The target is a bacterial type II toxin-antitoxin system RelE/ParE family toxin.

Target sequence: MPIIYKIHLARNAERDIEYIFAYLMRERPSAAAKFIYKLEASPARLNYNPARFPKIRERTTRRHTYRRFLFLSYRLVYRIHRNKVLLLRVFHQAQLLRDLE

Starting nanobody, the binder (numbered sequentially, as is the target): EVQLVESGGGQVETGGSLRLSCQASGSTFRTSSRAWFRQRPGKEREFVATILYDDGSATYGSSVKGRFTISRDNAKSTVYLQMNSLKPEDTAVYYCYAFRGLHHSWGQGTQVTVSS

A model of the two together, with the target as the first chain:
Amino acid sequence: MPIIYKIHLARNAERDIEYIFAYLMRERPSAAAKFIYKLEASPARLNYNPARFPKIRERTTRRHTYRRFLFLSYRLVYRIHRNKVLLLRVFHQAQLLRDLE
Amino acid sequence: EVQLVESGGGQVETGGSLRLSCQASGSTFRTSSRAWFRQRPGKEREFVATILYDDGSATYGSSVKGRFTISRDNAKSTVYLQMNSLKPEDTAVYYCYAFRGLHHSWGQGTQVTVSS
Repeated sequence: MPIIYKIHLARNAERDIEYIFAYLMRERPSAAAKFIYKLEASPARLNYNPARFPKIRERTTRRHTYRRFLFLSYRLVYRIHRNKVLLLRVFHQAQLLRDLE
Repeated sequence: EVQLVESGGGQVETGGSLRLSCQASGSTFRTSSRAWFRQRPGKEREFVATILYDDGSATYGSSVKGRFTISRDNAKSTVYLQMNSLKPEDTAVYYCYAFRGLHHSWGQGTQVTVSS
């Protein structure tokens, strides 16, 4: 029985997206368009069965289960709370995770 | 329906100035980061400038840095591109682009023509 989750974008994830996009616009404009297109499609990948994607491997100080969804060279880090998916951060895959919440 | 309204394009002589405006209509992009792109004849759309909603920081393409200034008026949901010291190679259709979180939109474009 499918549950449809509401997608909520945390302030830090919003900032991550804007800074990544600004960087790509300057350095690789065609990649910027692809980034936004793929990112805009991500809620449809997470509003159903969001636990299907792997937990992050990094150790955290918070007691939550954090998961990640990969697109292009980035990780979208999120957690599930009740009927919501909280989109917490977006990192380049080579970046160390920090300040998840 | 139209989410971004561009204005201020037109014809100007080399060395002249124009100010482009990009106003968000409706609620989706009222508070959003904005960028300007342009498409010169026979070329692909290229980045001109961006201004981030969060901290107001601005970034410019190398061909316009020092000549163009992006700014915003949050009360009017409007972003401006002040274009000074215009050159014939600045002739292009200029597009406003808005983004906030997972949402983005392009404007319709406004023509800028710089004559010799």

Every structure and binding outcome here comes from computation, not measurement.

## Round 1

Binder Tyr97 rests against target Phe21, and Gly101 grazes target Leu9, Glu14, Ile17, Glu18 and Leu39. Do Tyr97Asp and Gly101Tyr leave predicted binding better or worse than in the starting baseline?

Result: Far worse. No reliable pose emerges. Aspartate probably suits a nonpolar neighbour poorly, and tyrosine may not fit where glycine sat.

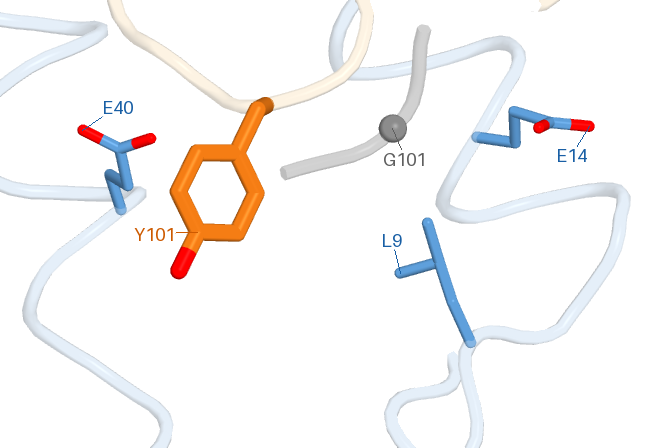
Gly101Tyr overlaid on the earlier pose near target Leu9, Glu14 and Glu40, with the old residue gray, the new orange and the target blue. Here and below, any dashes link polar atoms that lie close in one sampled model; the text follows the consensus of the predictions, so the two can differ.

## Round 2

Binder Ser33 hydrogen-bonds to target Glu18, while His103 brushes target Glu40. Is Ser33Arg with His103Tyr a neutral change for predicted binding?

Result: No, it is detrimental. The binder cannot be placed with confidence. Arginine complements glutamate's charge but may be too long here, though either substitution could be responsible.

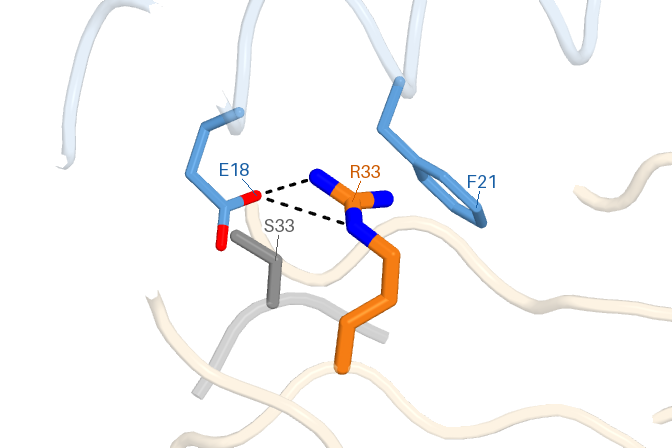
Ser33Arg with target Glu18 and Phe21.

## Round 3

Ser33Asn changes the binder's same link to target Glu18, and Leu102Lys replaces a side chain lying against target Leu39 and Pro43. What do they do to the complex's predicted strength?

Result: They weaken it greatly, and the pose is uncertain. Lysine would bring charge into a hydrophobic patch, and asparagine may miss serine's hydrogen-bond geometry.

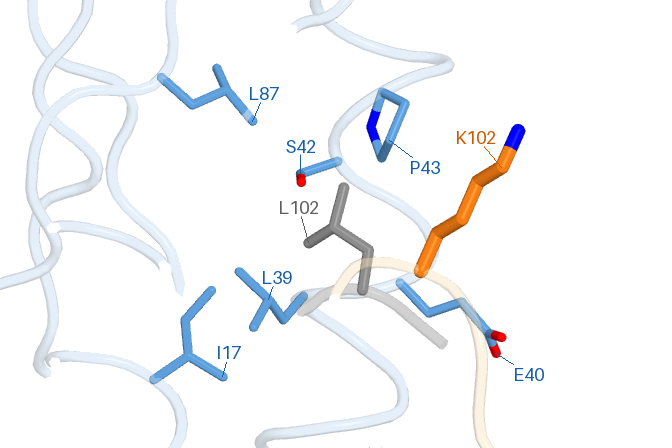
Leu102Lys overlaid on the earlier pose, near target Leu39, Pro43 and Leu87.

## Round 4

Binder Tyr53 only skims target Glu18, while Leu102 contacts target Leu39 and Pro43. Might the Tyr53Lys, Leu102Lys variant be expected to bind more poorly?

Result: Yes, poorer binding is expected, with no dependable pose. Leu102Lys has now lost with different partners, which suggests, without proving, that the patch disfavors charge.

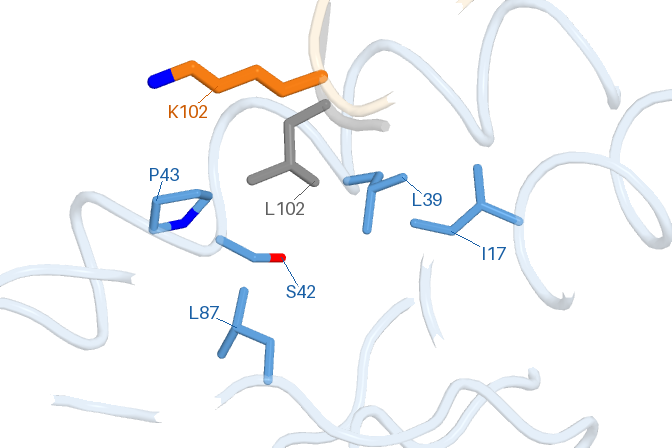
Leu102Lys with target Ile17, Leu39 and Pro43.

## Round 5

Binder Thr28 has no lasting target contact, and Arg100 forms a salt bridge with target Glu14. Before Thr28Ile and Arg100Lys go on the order sheet, are they predicted to hurt binding?

Result: No, they help, and both enter the baseline. Lys100 lies against Glu14 without the salt bridge, Ile28 stays clear of the target, and the binder's Gly101 backbone gains a hydrogen bond to target Glu18. Lysine may let the loop settle better, but neither substitution is tested alone.

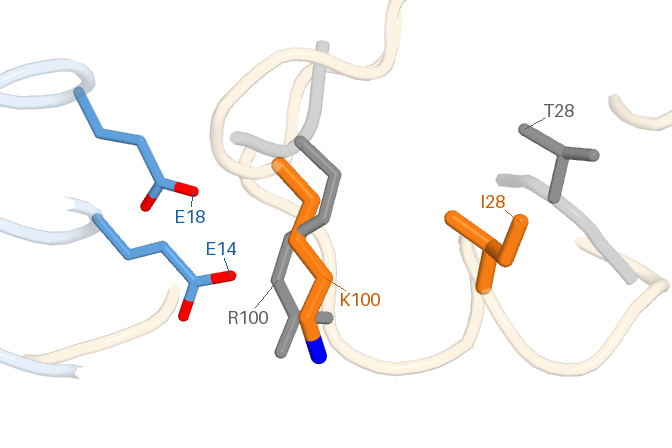
Arg100Lys and Thr28Ile, with target Glu14 and Glu18.

## Round 6

Binder Ala35 touches target Met25, and Leu102 meets target Leu39 and Pro43. Is predicted binding better or worse with Ala35His and Leu102Ile?

Result: Much worse, and the pose moves. His35 meets target Phe21 instead, and Ile102 keeps only Pro43. Binder Phe99 trades target Met25 for Ile36, while binder Phe47 and Thr59 lose target Arg26. Histidine's bulk or isoleucine's branching may displace the binder.

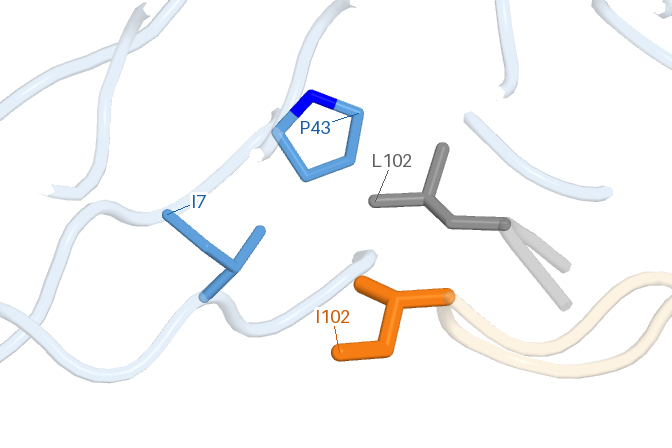
Leu102Ile with target Ile7 and Pro43, the old binder overlaid on the new pose.

## Round 7

Binder Tyr97 leans on target Phe21, and His103 now has no consistent contact. Are Tyr97Leu and His103Lys neutral for predicted binding?

Result: Yes, about neutral, so the baseline stays. Leu97 still meets Phe21, Lys103 grazes target Glu40, and binder Lys100 loses its packing against target Glu14. Position 97 apparently can manage without an aromatic ring.

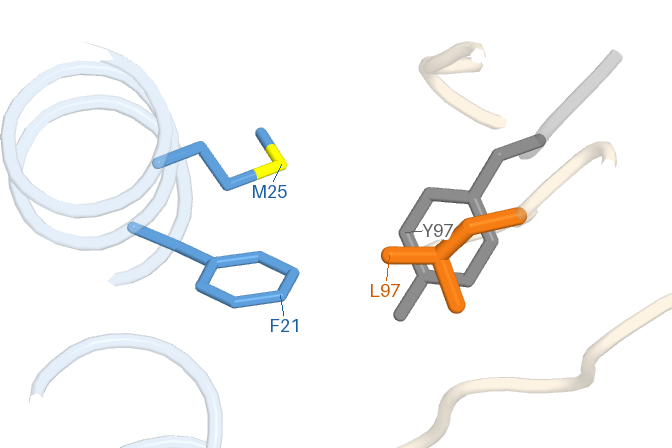
Tyr97Leu with target Phe21 and Met25.

## Round 8

Binder Leu102 covers target Leu39 and Pro43, while His104 lightly touches target Ile36 and Glu40. What do Leu102Ser and His104Leu do to the modelled complex's strength?

Result: They weaken it sharply, leaving no trustworthy pose. Serine is probably too small and polar for the patch, and leucine cannot offer Glu40 a side-chain hydrogen bond.

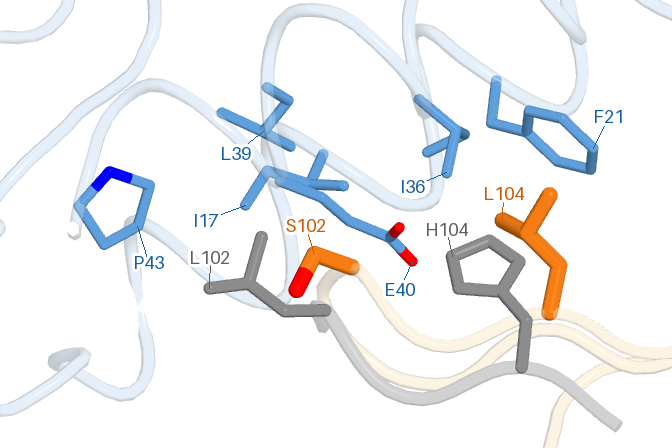
Leu102Ser and His104Leu, with target Ile36, Leu39, Glu40 and Pro43.

## Round 9

Binder Phe99 sits against target Glu18, Phe21 and Met25, and Lys100 against target Glu14. Might Phe99Tyr with Lys100Pro be expected to bind more poorly?

Result: Yes, far poorer binding is expected, and the placement is unreliable. The added hydroxyl may crowd a largely nonpolar site, while proline removes a charge and constrains the loop.

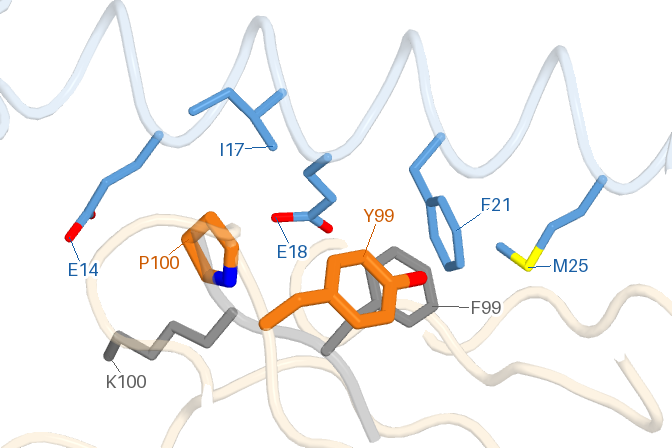
Phe99Tyr and Lys100Pro, with target Glu14, Glu18, Phe21 and Met25.

## Round 10

Binder Tyr97 contacts target Phe21, and Gly101's backbone hydrogen-bonds to target Glu18. Would ordering Tyr97Arg with Gly101Arg mean a loss in predicted binding?

Result: Yes, a large one, with no credible pose. Despite the nearby target glutamates, arginine may lack room at 101, and its charge seems ill suited to Phe21's surroundings.

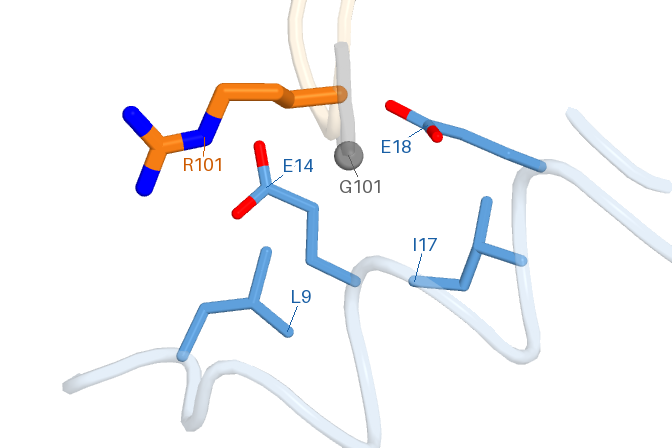
Gly101Arg with target Leu9, Glu14, Ile17 and Glu18.

## Round 11

Tyr97Met and Gly101Tyr alter those same binder contacts with target Phe21 and Glu18. Is the variant predicted to bind better or worse than the baseline?

Result: Far worse, and its position is unresolved. Methionine is nonpolar like the leucine tolerated in round 7, so suspicion falls mainly on the bulk at 101.

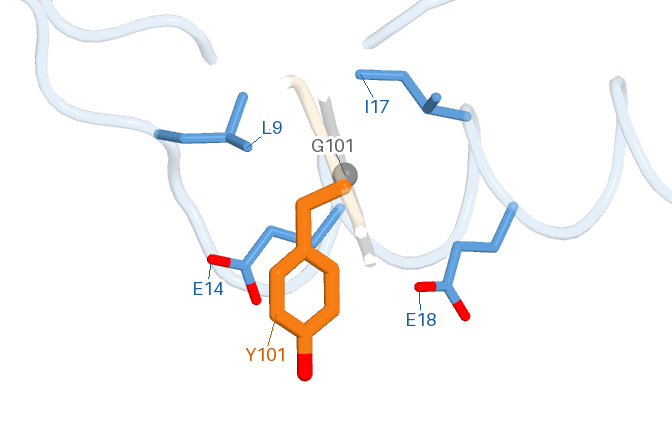
Gly101Tyr with target Leu9, Glu14, Ile17 and Glu18.

## Round 12

Binder Gly101 bonds to target Glu18 through its backbone, and Leu102 nestles against target Leu39 and Pro43. Is Gly101Val with Leu102Phe neutral for predicted binding?

Result: No, it is strongly detrimental, with no convincing pose. Both replacements are hydrophobic but larger, so shape probably matters here as well as chemistry.

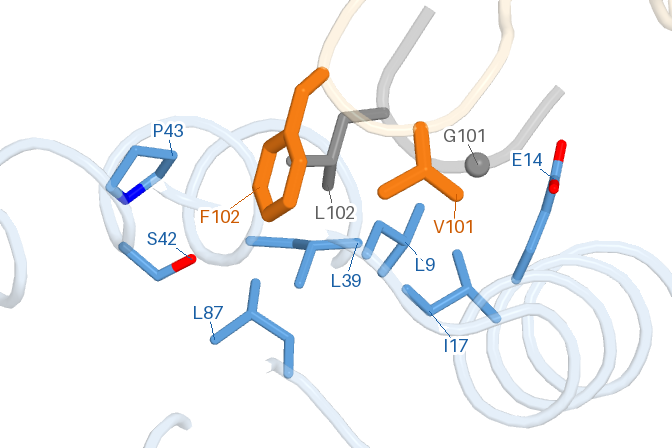
Leu102Phe and Gly101Val, with target Leu9, Ile17, Leu39 and Pro43.

## Round 13

Binder Leu52 touches target Ala22, and Tyr97 touches target Phe21. What do Leu52Phe and Tyr97His do to the complex's predicted strength?

Result: They weaken it greatly. Phe52 reaches target Tyr19 as well as Ala22, and His97 keeps Phe21, but binder Thr59 loses target Arg26. These contacts do not readily explain so large a drop.

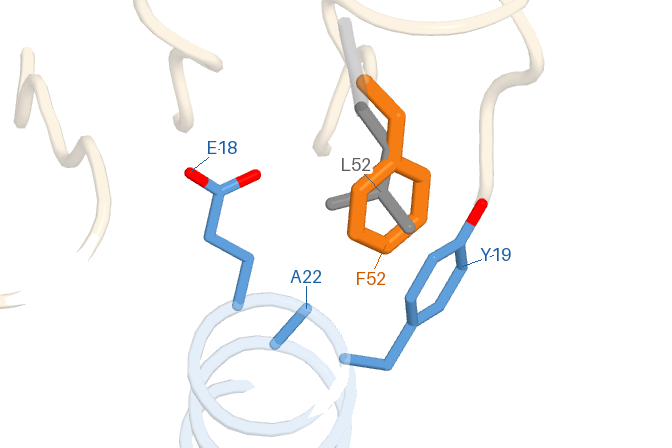
Leu52Phe with target Glu18, Tyr19 and Ala22.

## Round 14

Binder Lys100 lies against target Glu14, and His104 skims target Ile36 and Glu40. Might the Lys100Ala, His104Met variant be expected to bind more poorly?

Result: Yes, much more poorly, and no firm pose is found. Each substitution removes a polar partner for a target glutamate, which may account for the loss.

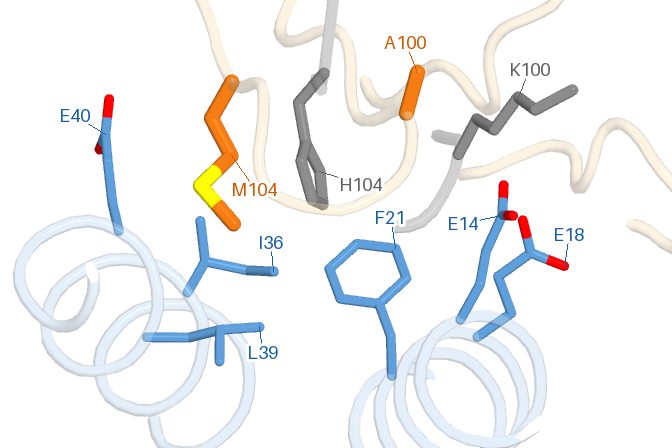
His104Met and Lys100Ala, with target Glu14, Ile36 and Glu40.

## Round 15

Binder Asp54 forms a salt bridge with target Arg15, while His103 makes no regular contact. Before Asp54Thr and His103Lys are ordered, are they predicted to hurt binding?

Result: No, they help, and both join the baseline. Thr54 gives up the salt bridge but hydrogen-bonds to target Glu18 through its side chain and backbone. Glu18 also gains packing from binder Leu52 and a bond from the Tyr53 backbone, while losing the one from Gly101. Lys103 stays off the target, so replacing an acid near Glu18 with a hydrogen-bond donor is the likelier cause, though it is not isolated.

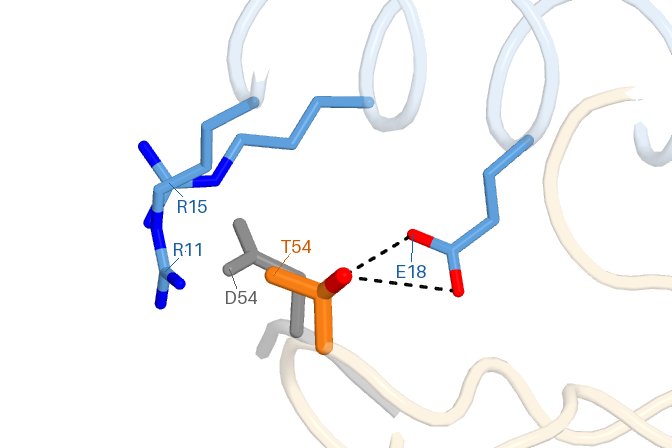
Asp54Thr with target Arg11, Arg15 and Glu18.

## Round 16

Binder Thr50 touches target Met25, and Phe99 contacts target Glu18, Phe21 and Met25. Do Thr50Leu and Phe99Leu make predicted binding better or worse?

Result: Better, and both pass into the baseline. Leu50 spans target Phe21, Ala22 and Met25, while Leu99 meets target Phe21 and Ile36. Binder Asp55 gains packing against target Tyr19, and Leu102 against target Leu9, though binder Ala35 and Phe47 lose target Met25 and Arg26 respectively. Together the leucines may fit this hydrophobic surface more closely.

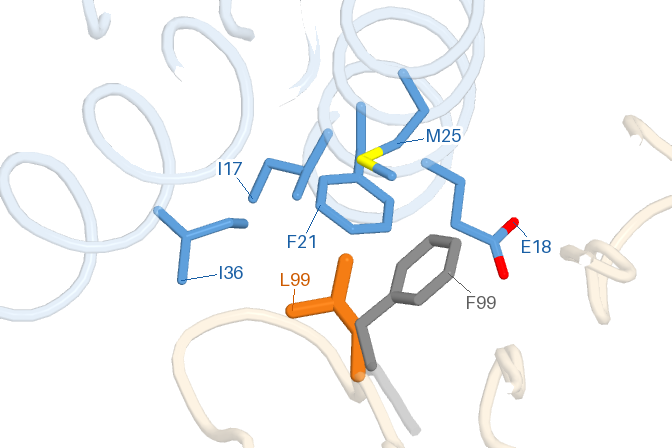
Phe99Leu with target Phe21, Met25 and Ile36.

## Round 17

Binder Leu52 now contacts target Glu18, Tyr19 and Ala22, while Tyr53 grazes Glu18. Are Leu52Phe and Tyr53Val neutral for predicted binding?

Result: No, they are very detrimental. Phe52 loses Ala22, Val53 only brushes target Glu14 and Glu18, and binder Thr54 picks up target Arg11 and Glu14. Binder Leu50, Asp55 and Thr59 lose packing against target Phe21, Tyr19 and Arg26 respectively. As may have happened in round 13, the larger ring could be pushing the loop out of place.

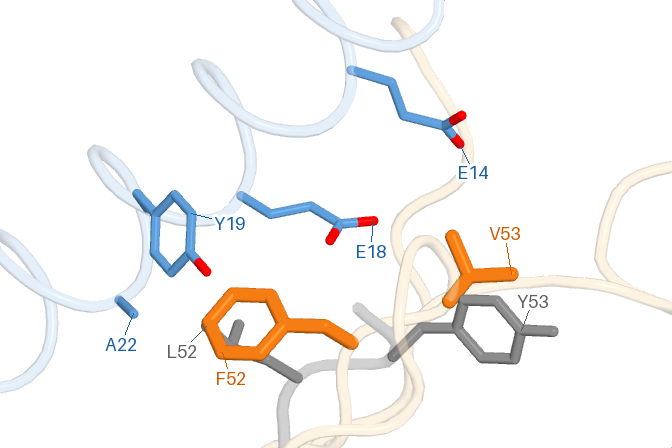
Leu52Phe and Tyr53Val, with target Glu14, Glu18, Tyr19 and Ala22.

## What the target wants

The best design is that of round 16, carrying Thr28Ile, Thr50Leu, Asp54Thr, Phe99Leu, Arg100Lys and His103Lys. It is predicted to bind far better than the start, with a confidently modelled interface.

Final sequence: EVQLVESGGGQVETGGSLRLSCQASGSIFRTSSRAWFRQRPGKEREFVALILYTDGSATYGSSVKGRFTISRDNAKSTVYLQMNSLKPEDTAVYYCYALKGLKHSWGQGTQVTVSS

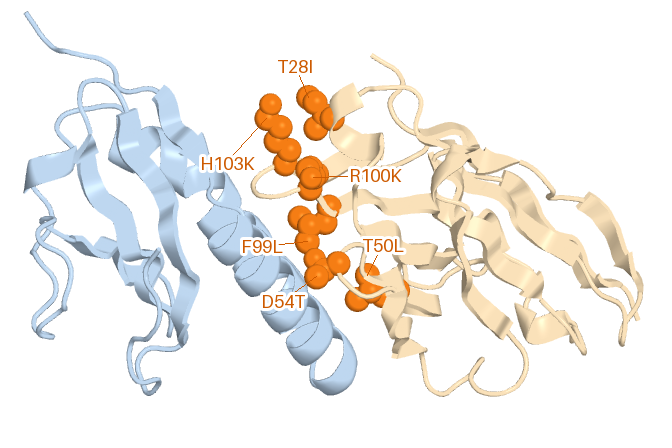
The final complex, with the target pale blue, the binder pale orange and the substituted side chains as orange spheres.

The predictions favor closely fitted nonpolar side chains over the target's helical surface around Phe21, Ala22, Met25 and Ile36. The binder supplies Phe37, Phe47, leucines at 50, 52 and 99, and Tyr97, where leucine also appears acceptable. Binder Leu102 covers a neighbouring patch of target Leu9, Leu39 and Pro43.

Around this core, they favor polar partners. Binder Ser33 and Thr54 hydrogen-bond to target Glu18, Asp55 to target Tyr19, and His104 to target Glu40. Binder Lys100 forms a salt bridge with target Glu14 in the final model, and Thr59 rests against target Arg26.

Because substitutions came in pairs, the warnings are inferences. In the binder, the predictions argue against replacing Gly101, Leu102 or Ser33, enlarging 35 or 52, putting charge at 97, and removing the polar groups at 100 and 104.